Minibinder variants against Methanolobus gamma-glutamylcyclotransferase

The target is gamma-glutamylcyclotransferase from Methanolobus.

Target sequence: MYVFVYGTLKKGFPSHELLENSEFICETRTQDEFAMVDLNLFPGVIKDKKISPIQGEIYDVDTNTLRQIDMYEGKWYSREEVELESGFTAQMYFLIEYPFDLKDIRIIDNGVWTEN

Starting binder: LEKEKRLVKSSLEVATKFYIKLKTLEYKKKNGIPIDEIELIMVRFAFIIAVDWHLVMLIVLEKAIKEYAKRNGLN

This is the structural model for those sequences.
Amino acid sequence: MYVFVYGTLKKGFPSHELLENSEFICETRTQDEFAMVDLNLFPGVIKDKKISPIQGEIYDVDTNTLRQIDMYEGKWYSREEVELESGFTAQMYFLIEYPFDLKDIRIIDNGVWTEN
Amino acid sequence: LEKEKRLVKSSLEVATKFYIKLKTLEYKKKNGIPIDEIELIMVRFAFIIAVDWHLVMLIVLEKAIKEYAKRNGLN
Repeated sequence: MYVFVYGTLKKGFPSHELLENSEFICETRTQDEFAMVDLNLFPGVIKDKKISPIQGEIYDVDTNTLRQIDMYEGKWYSREEVELESGFTAQMYFLIEYPFDLKDIRIIDNGVWTEN
Repeated sequence: LEKEKRLVKSSLEVATKFYIKLKTLEYKKKNGIPIDEIELIMVRFAFIIAVDWHLVMLIVLEKAIKEYAKRNGLN
């Protein structure tokens, strides 16, 4: 099953080890536009505001790995199938519950998460 | 097993960084030092998520320990 990751699960980021046994497929962007928000040490993507395509990586994950990612993302994120510019469809995690107004939070306008 | 240990360690580090940021902001507010109220809301939310991540990594590690013990005839 394909999973599209754009934040801390990306190669070189703190939680990537959840994917260390999963096959890397490619780097790509979402076909549709969403809003990437800056939550300091990790991002969120909000589906219902269109700012930019989201840049990320596709991995082929097994059922056990998918369960671990679902647990990792928790109740604050929910996954949906999305179309990617690469021609693949994959599961992508969206931030669905948050205590802030979008006008008050920093939006990452280019949809690219770059952590130090 | 080693990857799960590293994930527990790294998730604890993230949660600790947010805890320090949160307590620093709360201390400033309590003492009348101006703060960004939106930053406080965001950091409090991010801390809750980071704690949840750490707890999940502990569950993942527990599962890995059980599998290791099973494969090595400990149960």

Nothing here has been assayed, and all structures and effects on binding are model predictions.

The first design carries p.Lys21Asn + p.Val60Arg, and its predicted grip on the target is looser. The swaps remove a positive charge from the binder's first helix and add one to its second. Neither this design nor the start can be placed reliably on the target, so contacts offer no explanation. The start remains the reference, the best design so far and the basis for the next.

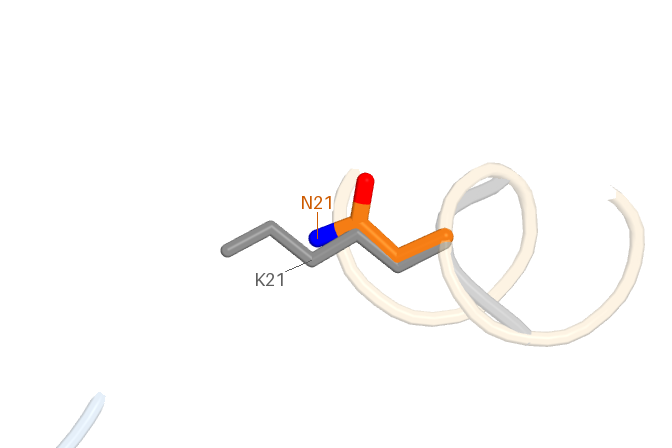
Close-up of p.Lys21Asn with the old binder laid onto the new pose, old side chain gray and new orange; target residues, blue in other close-ups, are too distant to draw. In every panel, a dashed line is a polar contact in that particular model; only those that persist from model to model count as bonds in the text.

In the model, p.Lys3Asn + p.Lys21Ser seems unfavorable to binding. Two lysines of the first helix become short, neutral, polar residues. The binder's placement stays uncertain, and neither swap can be blamed alone.

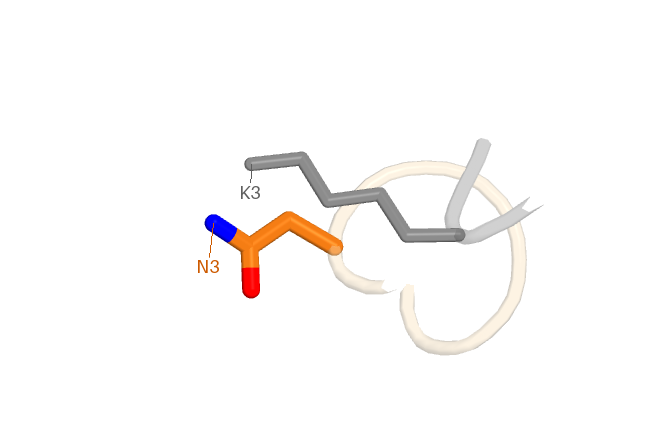
The p.Lys3Asn swap, old binder laid onto the new pose, with no target residue near enough to draw.

The model estimates that p.Val56Phe diminishes binding. An aromatic ring replaces a small branched side chain in the second helix, but without a dependable pose the cause is unclear.

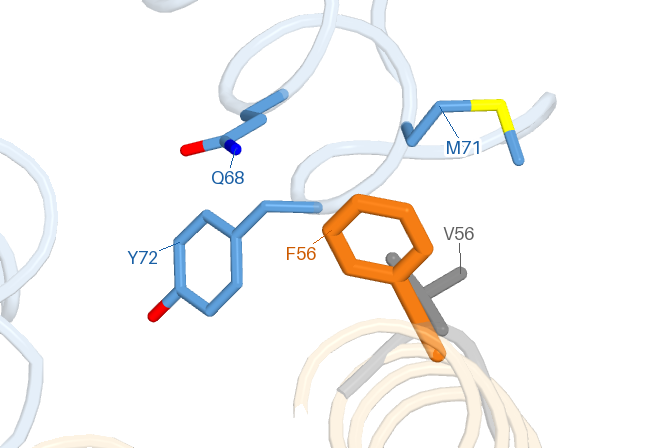
The p.Val56Phe swap with target Gln68, Met71 and Tyr72.

The swap p.Ile48Glu improves predicted affinity. The binder now takes a defined position, with Glu48 of its second helix just grazing target Trp76. So light a contact hardly explains the gain, though a charged side chain may suit a partly exposed site better than a hydrophobic one. This design becomes the reference.

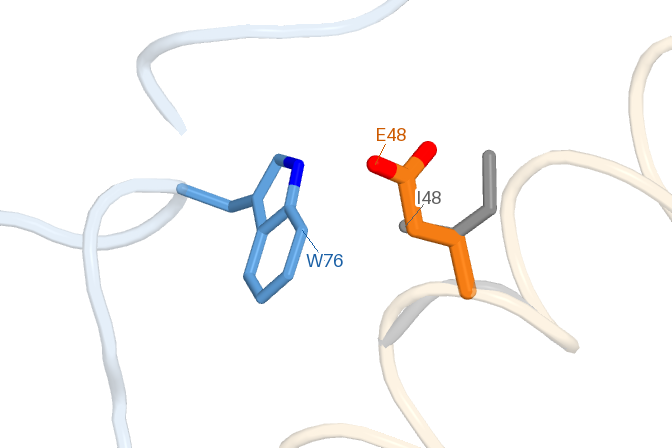
The p.Ile48Glu swap with target Trp76.

Per the model, p.Leu7Phe + p.Ala46Arg probably lowers affinity sharply. In the reference, binder Leu7 in the first helix rests against target Ser15, Glu17 and Leu18, and binder Ala46 in the second meets target Phe42. With both enlarged, the pose is no longer reliable. Crowding is plausible at either site, and the pair is dropped.

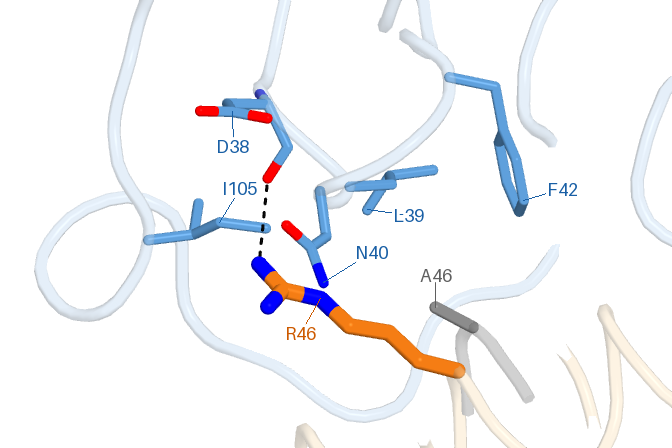
The p.Ala46Arg swap with target Asp38, Leu39, Asn40, Phe42 and Ile105.

With p.Trp53Arg in place, the binder is predicted to outperform the reference by a wide margin. Like the tryptophan, this second-helix arginine lies against target Phe42 and Tyr72 and hydrogen-bonds to the Tyr72 backbone. It also forms a salt bridge with target Glu73. That charge pair likely drives the gain, even though binder Met57 loses touch with Tyr72. The swap joins p.Ile48Glu in the reference.

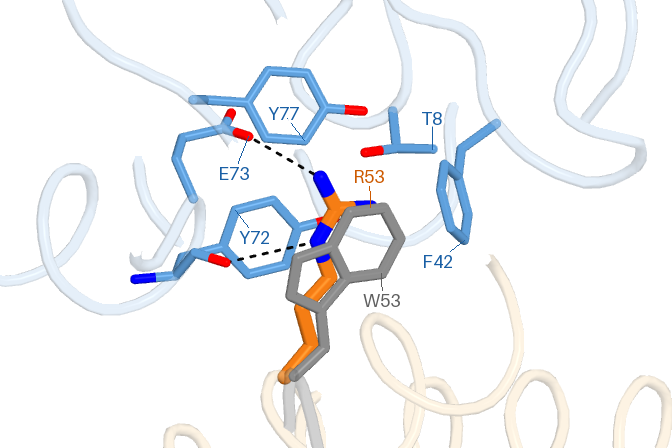
The p.Trp53Arg swap with target Thr8, Phe42, Tyr72, Glu73 and Tyr77.

Altering the binder by p.Phe45Leu loosens its modelled grip. Phe45, in the second helix, spans target Leu39, Trp76, Leu95, Glu97, Tyr98, Pro99 and Phe100, whereas leucine reaches only Tyr98 and Pro99. Binder Glu48 also parts from target Trp76, and binder Arg53 from target Phe42. Leucine appears too small for this aromatic-rich patch, and Phe45 stays.

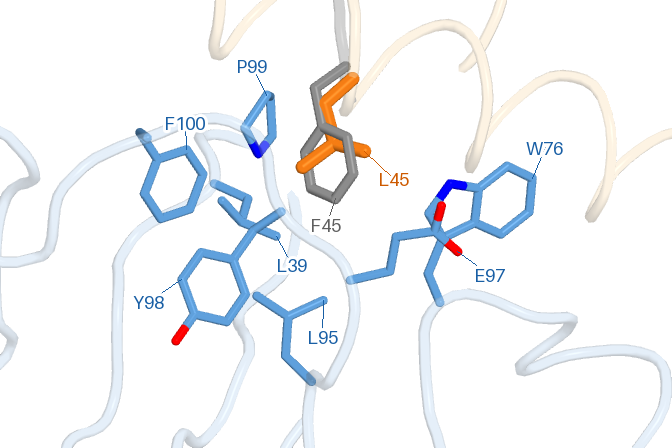
The p.Phe45Leu swap among target residues including Leu39, Trp76, Tyr98 and Pro99.

Placed in the reference, p.Leu7Asn seems unfavorable to computed binding. Asparagine loses target Ser15 and only brushes Glu17 and Leu18, suggesting that a short polar group cannot replace leucine's packing. Binder Arg6 gains contact with target Glu17, but the swap is not kept.

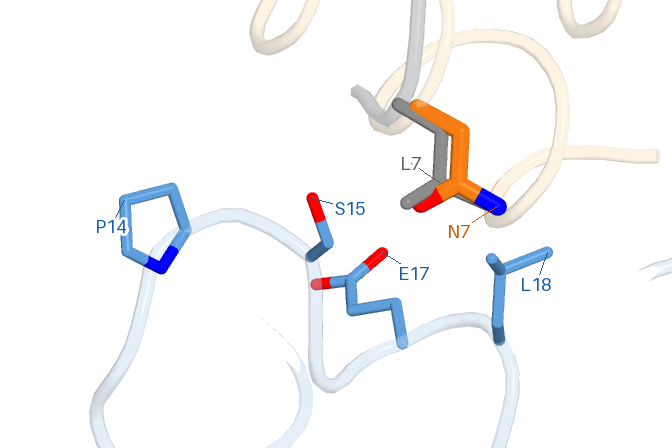
The p.Leu7Asn swap with target Pro14, Ser15, Glu17 and Leu18.

The model estimates that p.Ala46Leu greatly diminishes binding. Leucine keeps target Phe42 and adds Leu39, but other contacts shift. Binder Met42 trades target Leu39 for Phe100, binder Phe45 loses target Leu95, and binder Ser10 loses its hydrogen bond to the backbone of target Pro14, although binder Met57 regains target Tyr72. Extra bulk here probably disturbs the wider fit, which agrees with the earlier design containing Arg46. Alanine is retained.

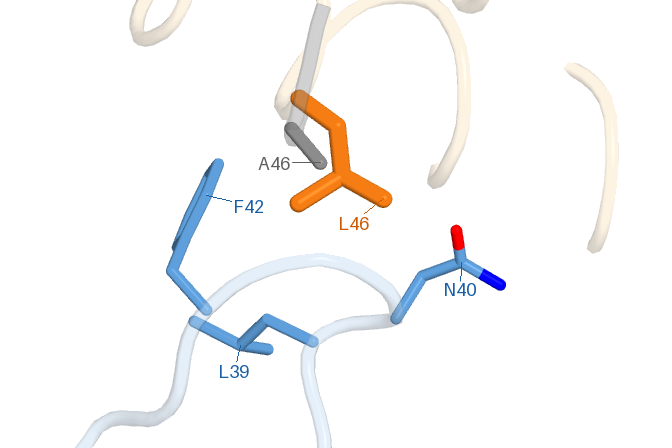
The p.Ala46Leu swap with target Leu39, Asn40 and Phe42.

The pair p.Leu7Gln + p.Asp52Val weakens predicted affinity. Of leucine's target partners, glutamine keeps only Glu17, while valine in the second helix meets target Trp76 as aspartate does. Binder Lys3 gains a hydrogen bond to the Glu17 backbone, Arg6 reaches the same residue, and Val56 reaches target Tyr72, but binder Glu48 leaves Trp76. Poorer packing at position 7 would echo the asparagine result, though the swaps cannot be separated. Neither is kept.

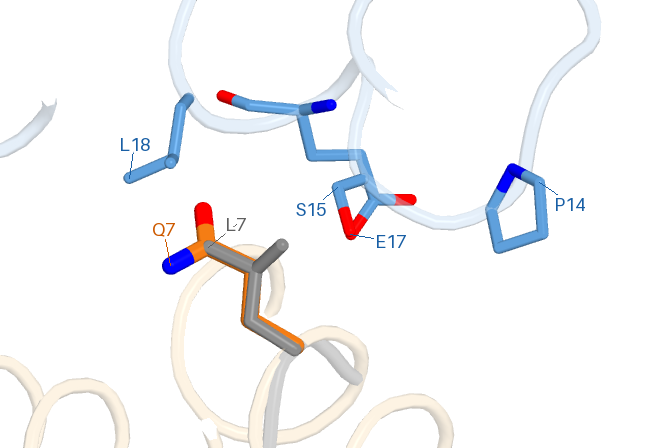
The p.Leu7Gln swap with target Pro14, Ser15, Glu17 and Leu18.

Per the model, p.Val60Leu + p.Lys63Glu probably boosts affinity. Both sit late in the second helix. Leucine keeps valine's contact with target Gln68 and extends to Met71. Lys63 hydrogen-bonds to target Asn64 but lies near the positive Arg67, and glutamate exchanges that arrangement for a salt bridge with Arg67. Binder Met57 picks up target Tyr72, while binder Arg53 loses target Phe42. Fuller packing and matched charges may both help, and the pair enters the reference together.

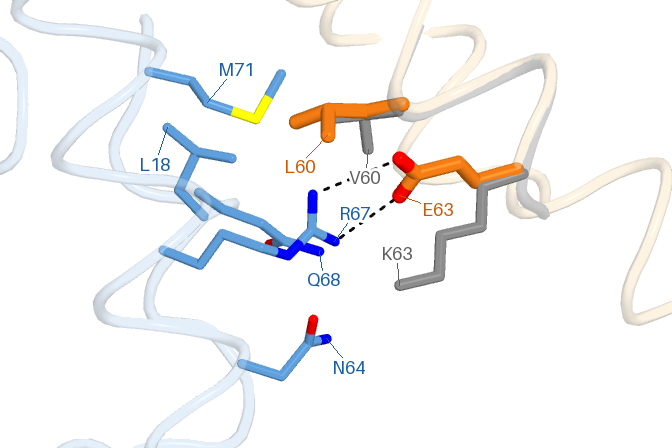
The p.Val60Leu + p.Lys63Glu swaps with target Leu18, Asn64, Arg67, Gln68 and Met71.

With p.Phe45Leu in this updated background, the binder is predicted to underperform the reference. Leucine now holds target Trp76, Tyr98, Pro99 and Phe100 but still misses Leu39, Leu95 and Glu97. This again suggests that the patch needs the ring's breadth.

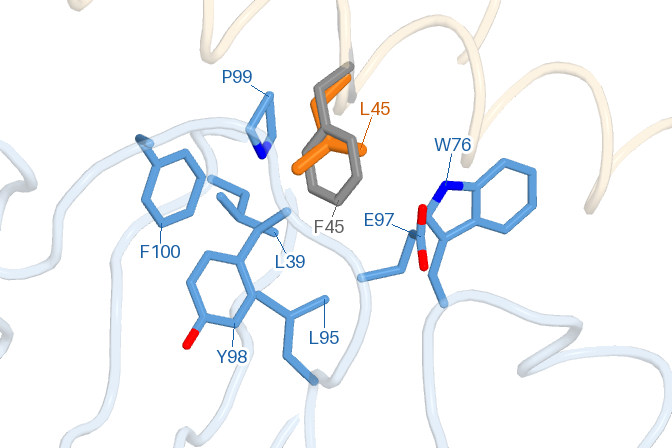
The p.Phe45Leu swap among target residues including Trp76, Leu95, Glu97 and Phe100.

Altering the binder by p.Ile49Phe loosens its predicted grip considerably. The second-helix isoleucine touches target Phe42 and Trp76, and phenylalanine adds Tyr77. Binder Lys3 and Met42 gain target Glu17 and Phe100, respectively, but binder Lys17, Phe18 and Met42 lose contacts along the target's Asn40 to Phe42 loop. The ring may lever the binder away from that loop, and Ile49 stays.

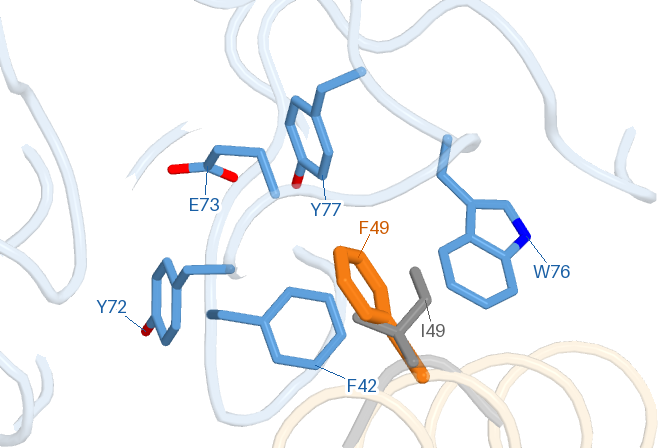
The p.Ile49Phe swap with target Phe42, Tyr72, Glu73, Trp76 and Tyr77.

In the model, p.Phe18Tyr seems largely inconsequential for binding. Either ring, projecting from the first helix, lies against target Asn40, Leu41 and Phe42. Tyrosine adds hydrogen bonds to the backbone of target Leu39 and Leu41, while binder Met42 loses target Asn40. The new bonds may only repay the cost of taking the hydroxyl out of water. The reference is unchanged.

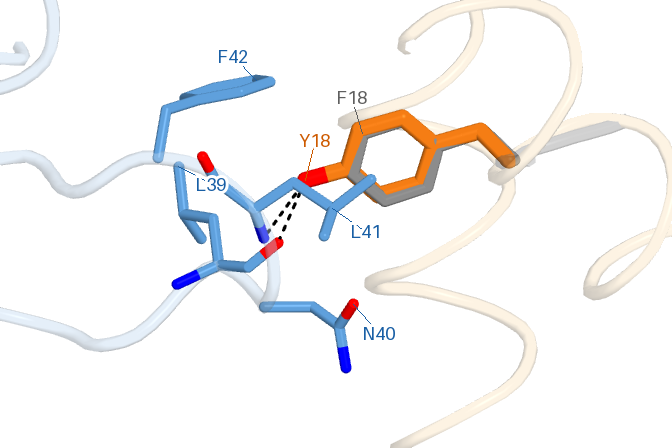
The p.Phe18Tyr swap with target Leu39, Asn40, Leu41 and Phe42.

The model estimates that p.Met57Phe leaves binding about the same. Both side chains reach target Leu18 and Tyr72 from the second helix, so this site appears to accept either hydrophobic shape. Methionine remains.

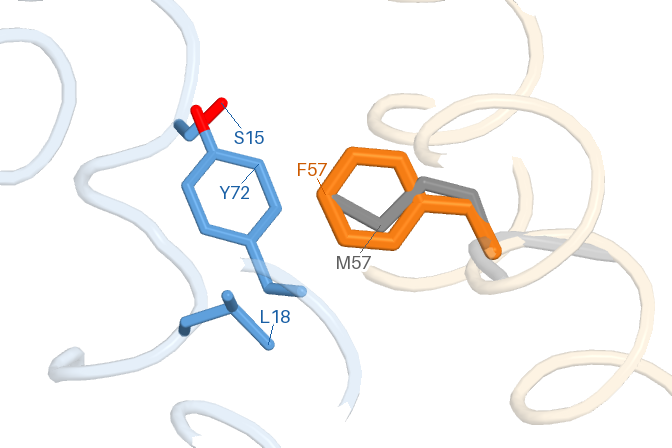
The p.Met57Phe swap with target Ser15, Leu18 and Tyr72.

The swap p.Lys21Met leaves predicted affinity much as it is. Methionine touches target Asn40 as lysine does, suggesting that this contact needs no charge. Binder Glu48 loses target Trp76 at no evident cost. The swap is not carried forward.

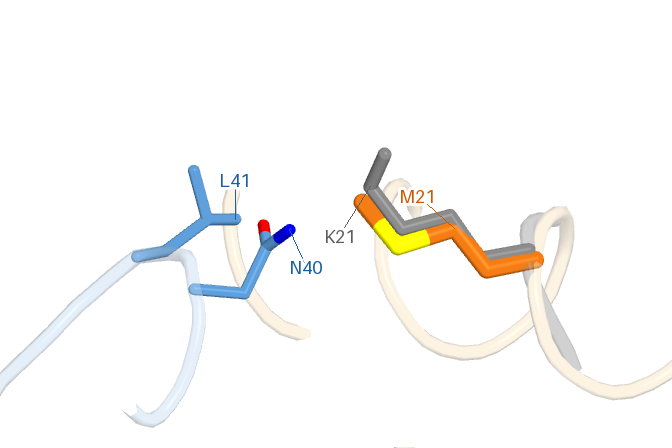
The p.Lys21Met swap with target Asn40 and Leu41.

The best design overall carries p.Ile48Glu + p.Trp53Arg + p.Val60Leu + p.Lys63Glu. It ranks far above the start and has a confidently predicted interface.

Final binder: LEKEKRLVKSSLEVATKFYIKLKTLEYKKKNGIPIDEIELIMVRFAFEIAVDRHLVMLILLEEAIKEYAKRNGLN

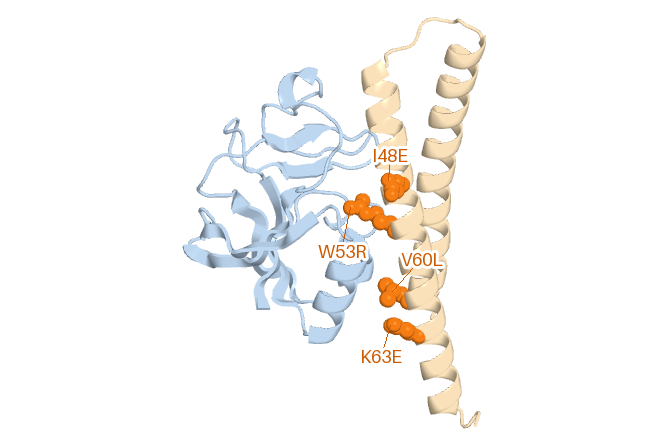
The final complex, with the target pale blue, the binder pale orange and side chains that differ from the start as orange spheres.

The predictions favor a binder that combines fitted hydrophobic packing with complementary charges. Phenylalanine at binder position 45 covers the target patch around Trp76, Tyr98 and Phe100, isoleucine at 49 meets target Phe42 and Trp76, and leucine at 7 suits the surface around target Leu18. Arginine at 53, facing target Glu73, gives the largest predicted gain. Glutamate is preferred to isoleucine at 48, for uncertain reasons. Leucine at 60 and glutamate at 63 are favored as a pair, facing target Met71 and Arg67.

The model tolerates phenylalanine or tyrosine at binder position 18, methionine or phenylalanine at 57, and lysine or methionine at 21. It argues against shrinking position 45 or making position 7 polar, and most strongly against extra bulk at 46 or 49, where larger side chains add local contacts but appear to spoil the fit elsewhere.